Mutating a minibinder against a lactococcin 972 family bacteriocin

The target, a lactococcin 972 family bacteriocin from Lactobacillus: MIEEQWTATHSSPLFSAFYLSSGKHVRHPAEGGKWTYGFWNAKVHSEYKVNKKHGSTVVYIDIKGKKHKQRSIDTAAGKTSIAEVWAINLPKTVDRYYYRVVK

The starting design, an 84-residue minibinder: MSYEEKRRFLRELLEKGKLSALYEIAYYVVDMSEEIKKLMADFYFLIVSRAKAEGIKDVNTPLSEEEREALKRLIEKLEEELAQ

The two are predicted to dock like this:
């Protein structure tokens, strides 16, 4: 299981860190495939497609520190795994994005 | 905070009408209904879009009319749900 974290924290002023956390990000992990993750449409997303059994997970830590998590089912090779939860990115919120290869 | 204290605070945010309301109201949105989440997202993206387009850096900047209407809708719904 390989893990990547993205943290949106801001102490002052309110808007500077926010702009850096928005949008889709694409990576090509060493395990193969295409991993798309990020914050868009008021959700944190993790989408992974690879020619191996795999999955994706997101965790959003809200401004009160409460954790909101979605873990995809283990997904067949060649199909896209999807995990997403509602979020708004503000100082002290945390977005975490994960992909995994099974077995 | 009691319900009455929360309600008074929310109404003060609307009365003051500053971009800082985005940060302050976020504490009241967590664990609320899907409608509250939708209204919060509407308010959030209106502010973010304008702040980016205009290069706004000061949280004391007044809300636009559209942003104020979005905040008002959000506060009214929050008050309804908090009363339950």
């Amino acid at each position: 299981m390989i893990e990547e974290q993205w943290t949106a924290t801001h102490s002052s002023p309110l808007f500077s860190a926010f702009y850096l956390s928005s949008g889709k990000h694409v990576r090509h992990p060493a395990e193969g495939g295409k991993w798309t993750y990020g914050f868009w449409n008021a959700k944190v997303h993790s989408e992974y497609k690879v020619n191996k059994k795999h999955g994706s997970t997101v965790v959003y830590i809200d401004i009160k520190g409460k954790k909101h998590k979605q873990r995809s089912i283990d997904t067949a090779a060649g199909k896209t795994s999807i995990a997403e939860v509602w979020a708004i990115n503000l100082p002290k919120t945390v977005d975490r994005y994960y992909y995994r290869v099974v077995k | 905070m009691s319900y009455e204290e929360k309600r008074r605070f929310l109404r003060e945010l609307l009365e003051k009408g500053k971009l800082s309301a985005l940060y302050e109201i976020a504490y009241y949105v967590v664990d609320m209904s899907e409608e509250i989440k939708k209204l919060m997202a509407d308010f959030y993206f209106l502010i973010v879009s304008r702040a980016k387009a205009e290069g706004i850096k000061d949280v004391n900047t007044p809300l636009s009319e559209e942003e104020r209407e979005a905040l008002k809708r959000l506060i009214e719904k929050l008050e309804e749900e908090l009363a339950q």

The site is largely hydrophobic. The binder's third helix lies across target Phe15, Phe18, Tyr19, Phe39 and Trp86 and the loop from Ile88 to Leu90. Its second helix and the following loop reach target Leu90, Pro91 and the more charged stretch from Asp62 to Lys66. All structures and changes in binding are computed, not measured. Each step makes one mutation in the incumbent, the best design so far.

1. Binder alanine 51 to glutamine gives a variant that looks, in the prediction, like neither a better nor a worse binder than the incumbent. Ala51, in the third helix, rests against target Phe15. Glutamine keeps that contact and reaches target Phe18, while binder Val30 loses touch with target Lys64. The starting design stays.

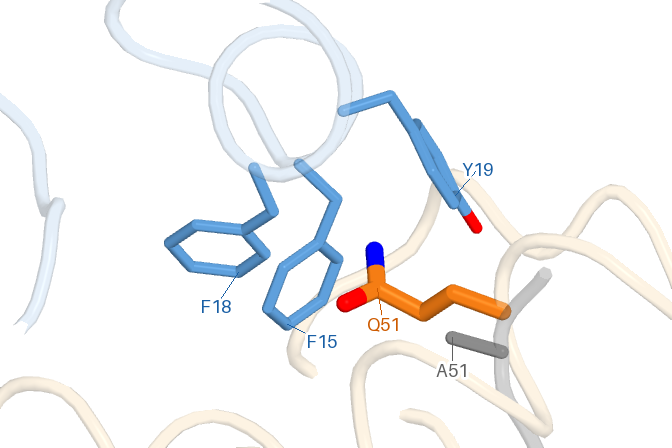
Alanine 51 to glutamine, with the old side chain gray, the new one orange, and target Phe15, Phe18 and Tyr19 blue. The close-ups each come from a single predicted structure, whose polar contacts are dashed; only those that persist from model to model count as bonds in the text.

2. The thing to know about binder alanine 41 to methionine is that it is predicted to weaken the interaction greatly. Ala41, in the third helix, only grazes target Ala42 and Trp86, and with methionine the binder cannot be placed reliably. There may be too little room here for a long side chain. The mutation is dropped.

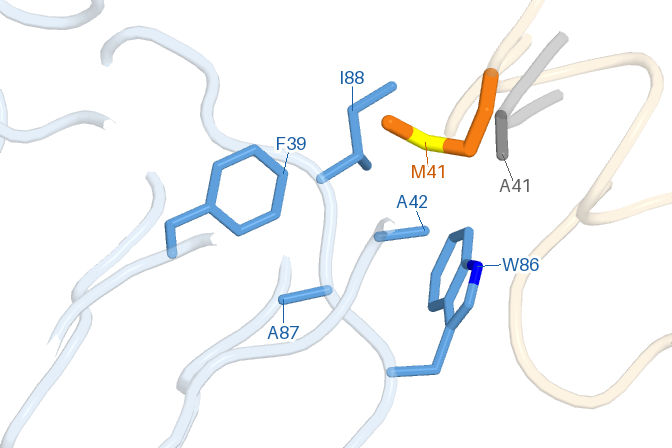
Alanine 41 to methionine, with target Phe39, Ala42, Trp86 and Ile88.

3. With binder lysine 37 to leucine applied, binding is expected to be sharply reduced. Lys37, in the third helix, lies against target Trp86, a strand residue. Leucine might seem a reasonable partner for an indole ring, but the variant has no dependable bound arrangement, and lysine stays.

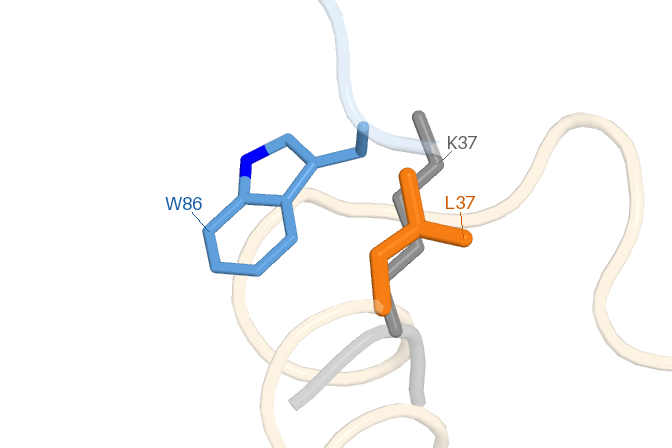
Lysine 37 to leucine, beside target Trp86.

4. After binder lysine 52 to phenylalanine, the modelled interaction loses strength against the incumbent. Lys52, in the third helix, contacts target Tyr19, whereas phenylalanine meets target Ser16 and Ala17. The binder shifts, so that its Tyr44 picks up target Tyr19 and its Phe45 leaves target Phe39. The new contacts apparently do not repay that rearrangement, and the mutation is dropped.

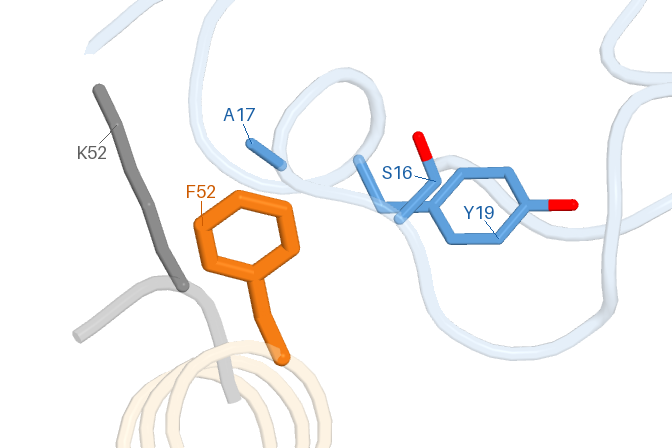
Lysine 52 to phenylalanine, with target Ser16, Ala17 and Tyr19.

5. Binder lysine 37 to histidine yields what looks like a worse predicted binder than the incumbent. Where lysine leans on target Trp86, histidine gives no trustworthy complex. It is polar but shorter and mostly uncharged, so polarity alone seems insufficient. Lysine stays.

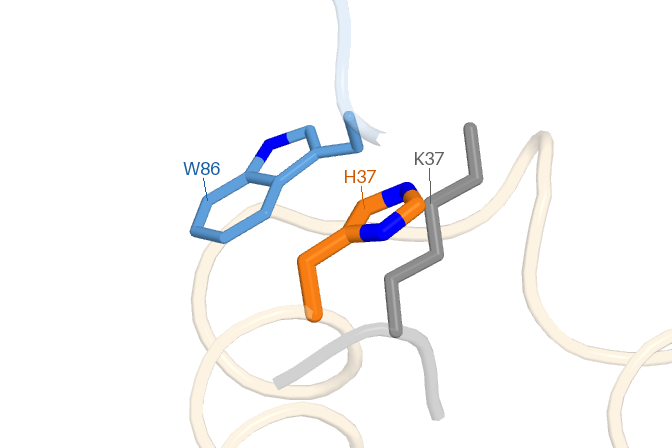
Lysine 37 to histidine, beside target Trp86.

6. Binder lysine 37 to alanine greatly weakens the computed interaction. The mutation removes most of the side chain that meets target Trp86, and the binder's placement becomes uncertain. This suggests that lysine makes a contribution of its own, and it is retained.

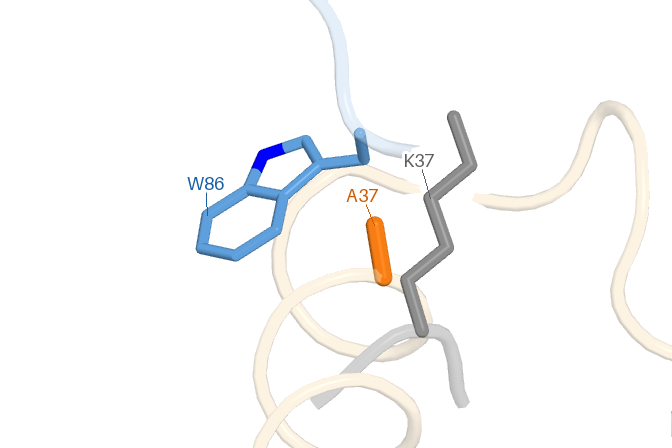
Lysine 37 to alanine, beside target Trp86.

7. With binder lysine 37 to valine applied, predicted binding is much reduced. No reliable complex emerges to show what becomes of the contact with target Trp86. Valine is short, uncharged and poorly suited to helices, any of which could matter. The incumbent stands.

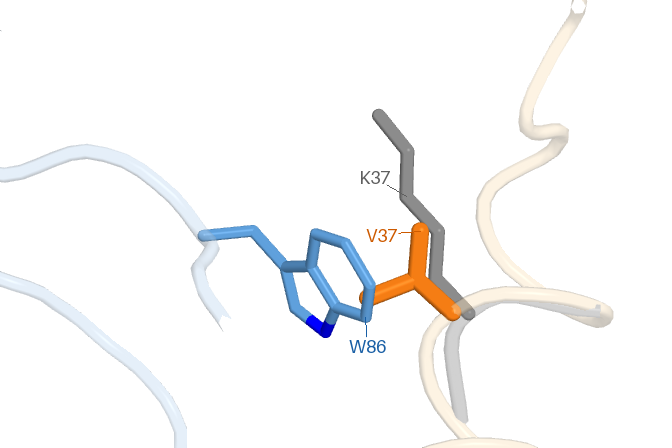
Lysine 37 to valine, overlaid on the incumbent's pose beside target Trp86.

8. After binder lysine 37 to tryptophan, the modelled interaction loses a great deal of strength. A second indole could in principle stack on target Trp86, but the variant finds no convincing position on the target. Aromatic bulk appears to be no substitute for lysine, which stays.

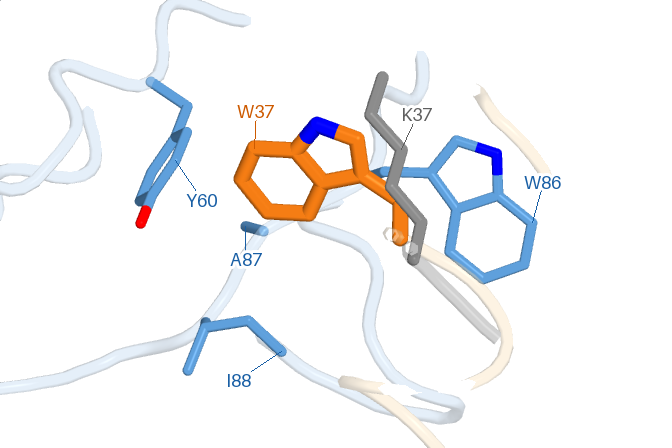
Lysine 37 to tryptophan, with target Tyr60, Trp86, Ala87 and Ile88.

9. Binder lysine 52 to arginine looks, by computation, about as good as the incumbent. Arginine rests on target Tyr19 just as lysine does. Set beside the phenylalanine result, this suggests that a long, flexible, positive side chain suits that ring. With nothing gained, the mutation is not kept.

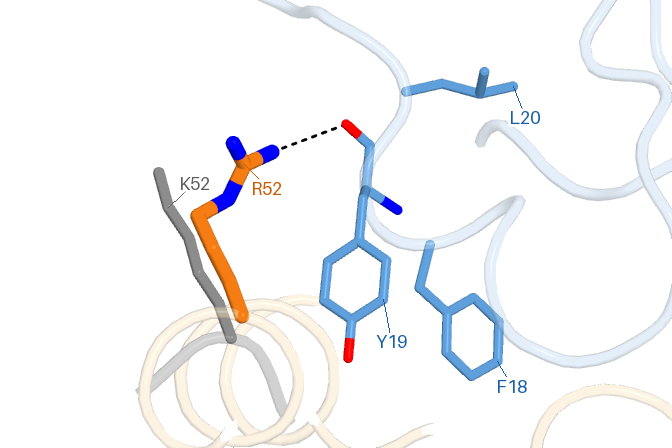
Lysine 52 to arginine, with target Phe18, Tyr19 and Leu20.

10. The thing to know about binder tyrosine 27 to tryptophan is that it leaves the predicted interaction essentially alone. At this second-helix position, either ring lies against target Ile63 and Lys64, and the backbone hydrogen bond to Lys64 persists. The larger ring finds no new partner, and tyrosine stays.

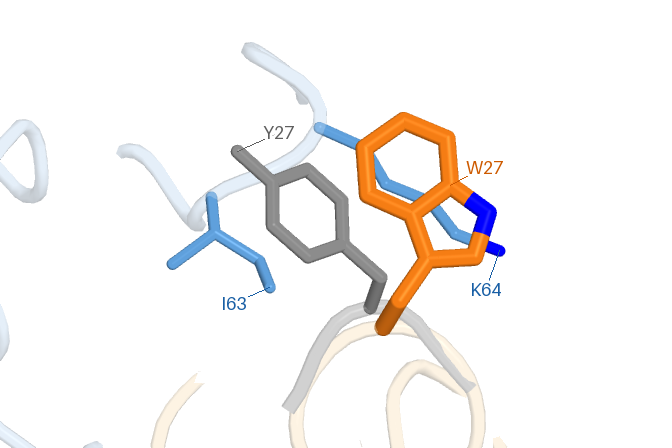
Tyrosine 27 to tryptophan, with target Ile63 and Lys64.

11. With binder tyrosine 44 to isoleucine applied, binding is expected to fall steeply. Tyr44 projects from the third helix among target Phe18, Phe39, Ile88, Asn89 and Leu90, and hydrogen bonds to the Asn89 backbone. The variant cannot be positioned with confidence, plausibly because isoleucine has neither the reach to fill this space nor a hydroxyl for the bond. Tyrosine is retained.

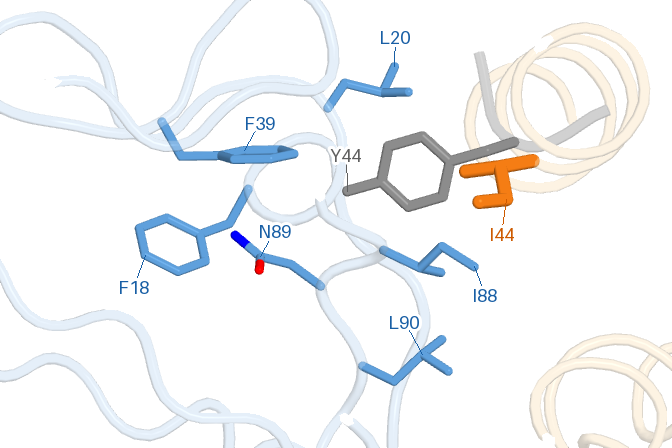
Tyrosine 44 to isoleucine, among target Phe18, Phe39, Ile88, Asn89 and Leu90.

12. After binder alanine 51 to isoleucine, the computed interaction keeps roughly the strength of the incumbent. Both residues touch target Phe15. Since glutamine is also neutral, the position seems to accept larger side chains without rewarding them. Alanine stays.

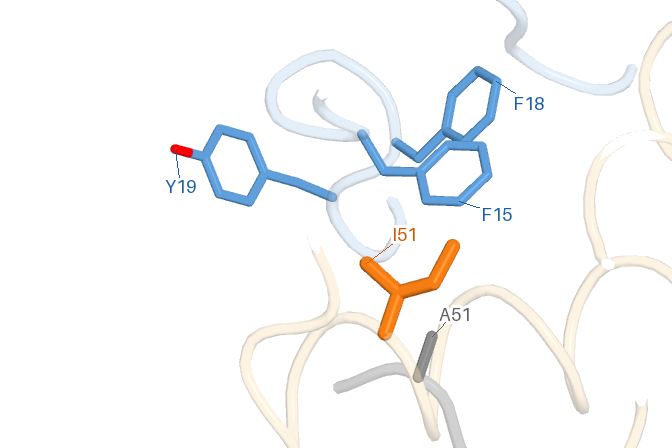
Alanine 51 to isoleucine, with target Phe15, Phe18 and Tyr19.

13. Binder methionine 40 to phenylalanine looks like a worse binder in the prediction. From the third helix, both side chains contact target Trp86 and Ile88, but binder Tyr44 loses its packing against target Asn89. The rigid ring may fit less easily than flexible methionine and disturb its neighbor one turn along. The mutation is dropped.

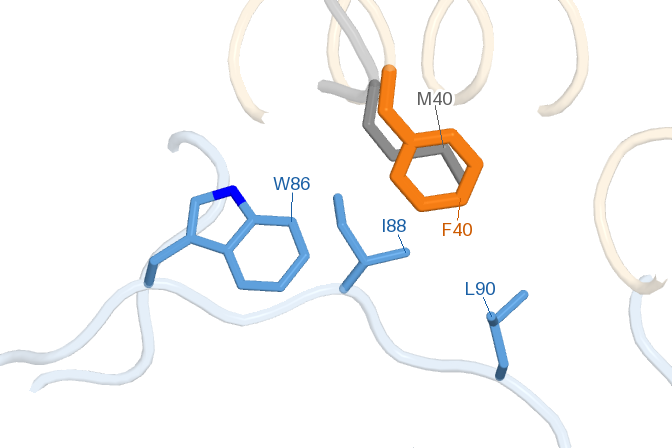
Methionine 40 to phenylalanine, with target Trp86, Ile88 and Leu90.

14. Binder tyrosine 23 to isoleucine strengthens the predicted interaction with the target. Tyr23, in the second helix, touches target Leu14 and Pro91, while isoleucine keeps only Pro91. The contacts do not explain the gain, though a compact side chain may sit more comfortably here. The Ile23 variant becomes the incumbent.

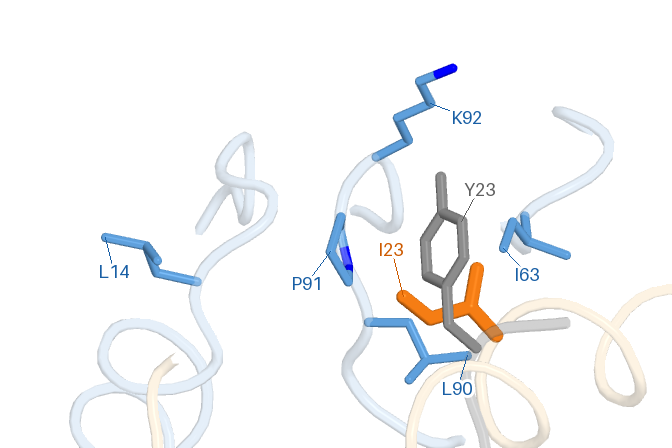
Tyrosine 23 to isoleucine, with target Leu14, Ile63, Leu90 and Pro91.

15. With binder lysine 37 to leucine applied to the new incumbent, modelled binding is again sharply reduced. Lysine still lies on target Trp86, and leucine again leaves the complex poorly defined. The apparent need for lysine survives the change at position 23, and the incumbent stands.

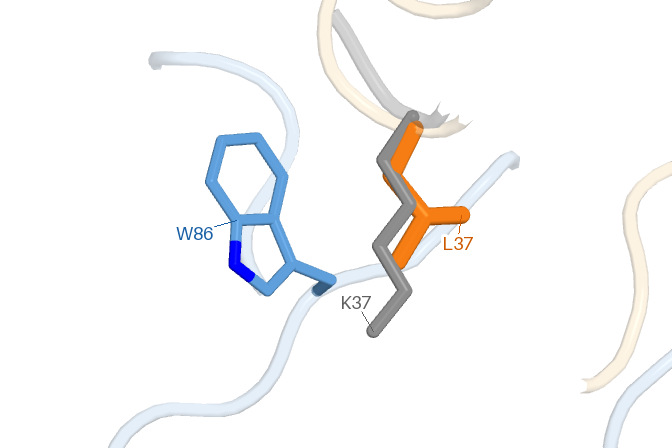
Lysine 37 to leucine, shown with target Trp86.

16. After binder valine 30 to serine, the predicted interaction gains a great deal of strength over the incumbent. Val30, in the loop after the second helix, presses on target Asp62, whereas serine only brushes target Lys64. Binder Val29 gains a backbone hydrogen bond to Lys64, while binder Ala26 and Met40 lose their packing on target Ile63 and Ile88, respectively. A small polar residue may suit these charged surroundings and let the loop settle into the new bond. Ser30 is carried forward with Ile23.

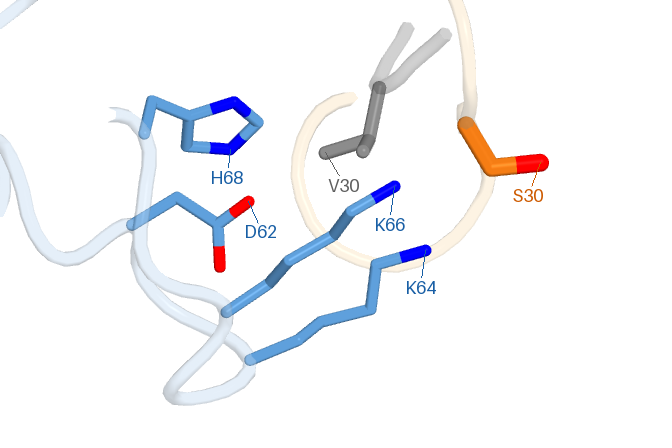
Valine 30 to serine, with target Asp62, Lys64, Lys66 and His68.

17. Binder alanine 26 to leucine looks, as modelled, like a worse binder than the incumbent. Ala26, in the second helix, now only skims target Ile63, Lys64 and Leu90, while leucine packs against target Ile63 and Ile88. Added contact does not account for a loss, but the bulk may hinder the fit of the nearby binder loop. Alanine stays.

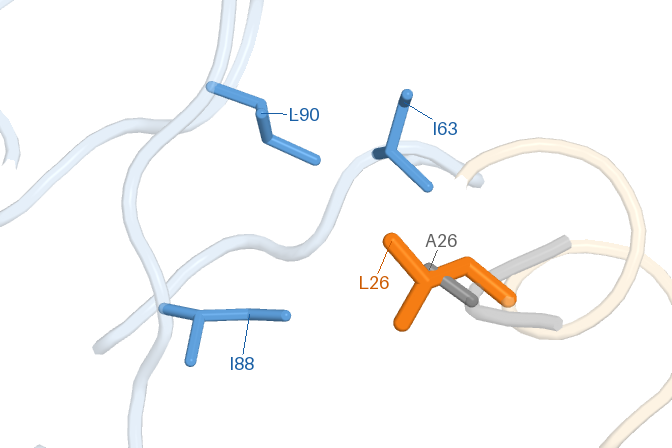
Alanine 26 to leucine, with target Ile63, Ile88 and Leu90.

18. The thing to know about binder methionine 40 to phenylalanine, now alongside Ile23 and Ser30, is that it greatly weakens the computed interaction. Phenylalanine keeps methionine's contact with target Trp86 and regains Ile88. Binder Ser30 acquires a hydrogen bond to target Lys64, but binder Tyr27 stops packing against that lysine. As in step 13, the ring seems to unsettle contacts elsewhere, and it is dropped.

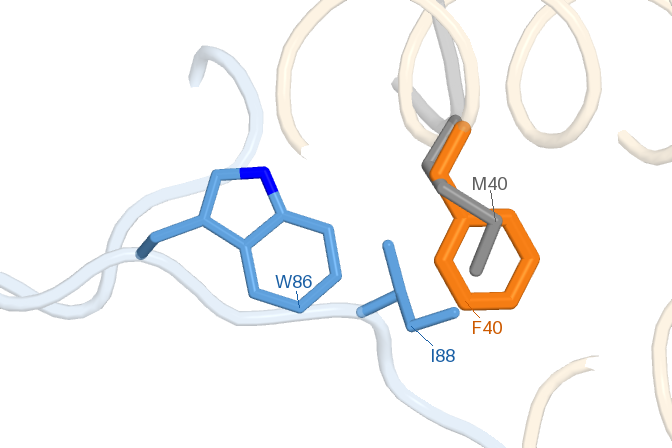
Methionine 40 to phenylalanine, with target Trp86 and Ile88.

19. With binder tyrosine 27 to leucine applied, binding is expected to be roughly maintained. Leucine holds on to target Ile63 but gives up both the packing and the backbone hydrogen bond with target Lys64. Those may be dispensable now that binder Val29 also bonds to Lys64. The incumbent is unchanged.

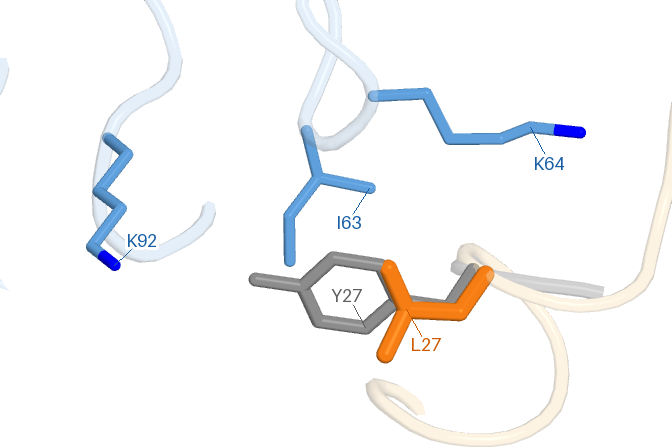
Tyrosine 27 to leucine, with target Ile63, Lys64 and Lys92.

The best design overall comes from step 16 and carries tyrosine 23 to isoleucine and valine 30 to serine. It is predicted to bind far better than the starting design, and its interface is modelled with confidence.

Its sequence: MSYEEKRRFLRELLEKGKLSALIEIAYYVSDMSEEIKKLMADFYFLIVSRAKAEGIKDVNTPLSEEEREALKRLIEKLEEELAQ

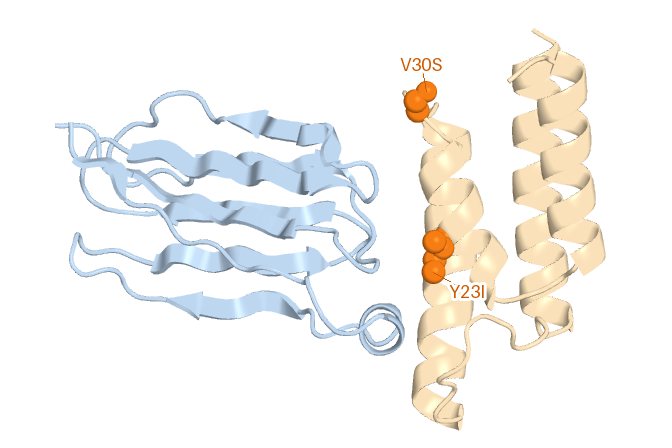
The final complex, with the target pale blue, the binder pale orange, and binder Ile23 and Ser30 as orange spheres.

The predictions favor a binder anchored by its third helix. Tyr44 supplies a ring among target Phe39, Ile88 and Leu90 and a hydrogen bond to the Asn89 backbone. Binder Lys37 lies on target Trp86, with a backbone hydrogen bond to it in the final complex. Every replacement tried fares worse, which is consistent with a long, positive side chain suiting the indole. The predictions also favor flexible methionine at binder position 40, small alanine at 41, and lysine or arginine at 52 against target Tyr19. Binder Leu22, Phe45 and Val48 add hydrophobic contacts, and binder Asp31 forms a salt bridge with target Lys66, though none of these is tested by mutation.

Along the binder's second helix and the following loop, the predictions favor modest size: isoleucine at 23, alanine at 26 and above all serine at 30, where the neighboring Val29 can bond to target Lys64. Positions 27 and 51 tolerate the replacements tried without benefit. The changes to avoid are replacing Lys37, stripping Tyr44 of its ring and hydroxyl, putting phenylalanine at 52, and adding bulk at 26, 40 or 41, even where a larger side chain touches more of the target.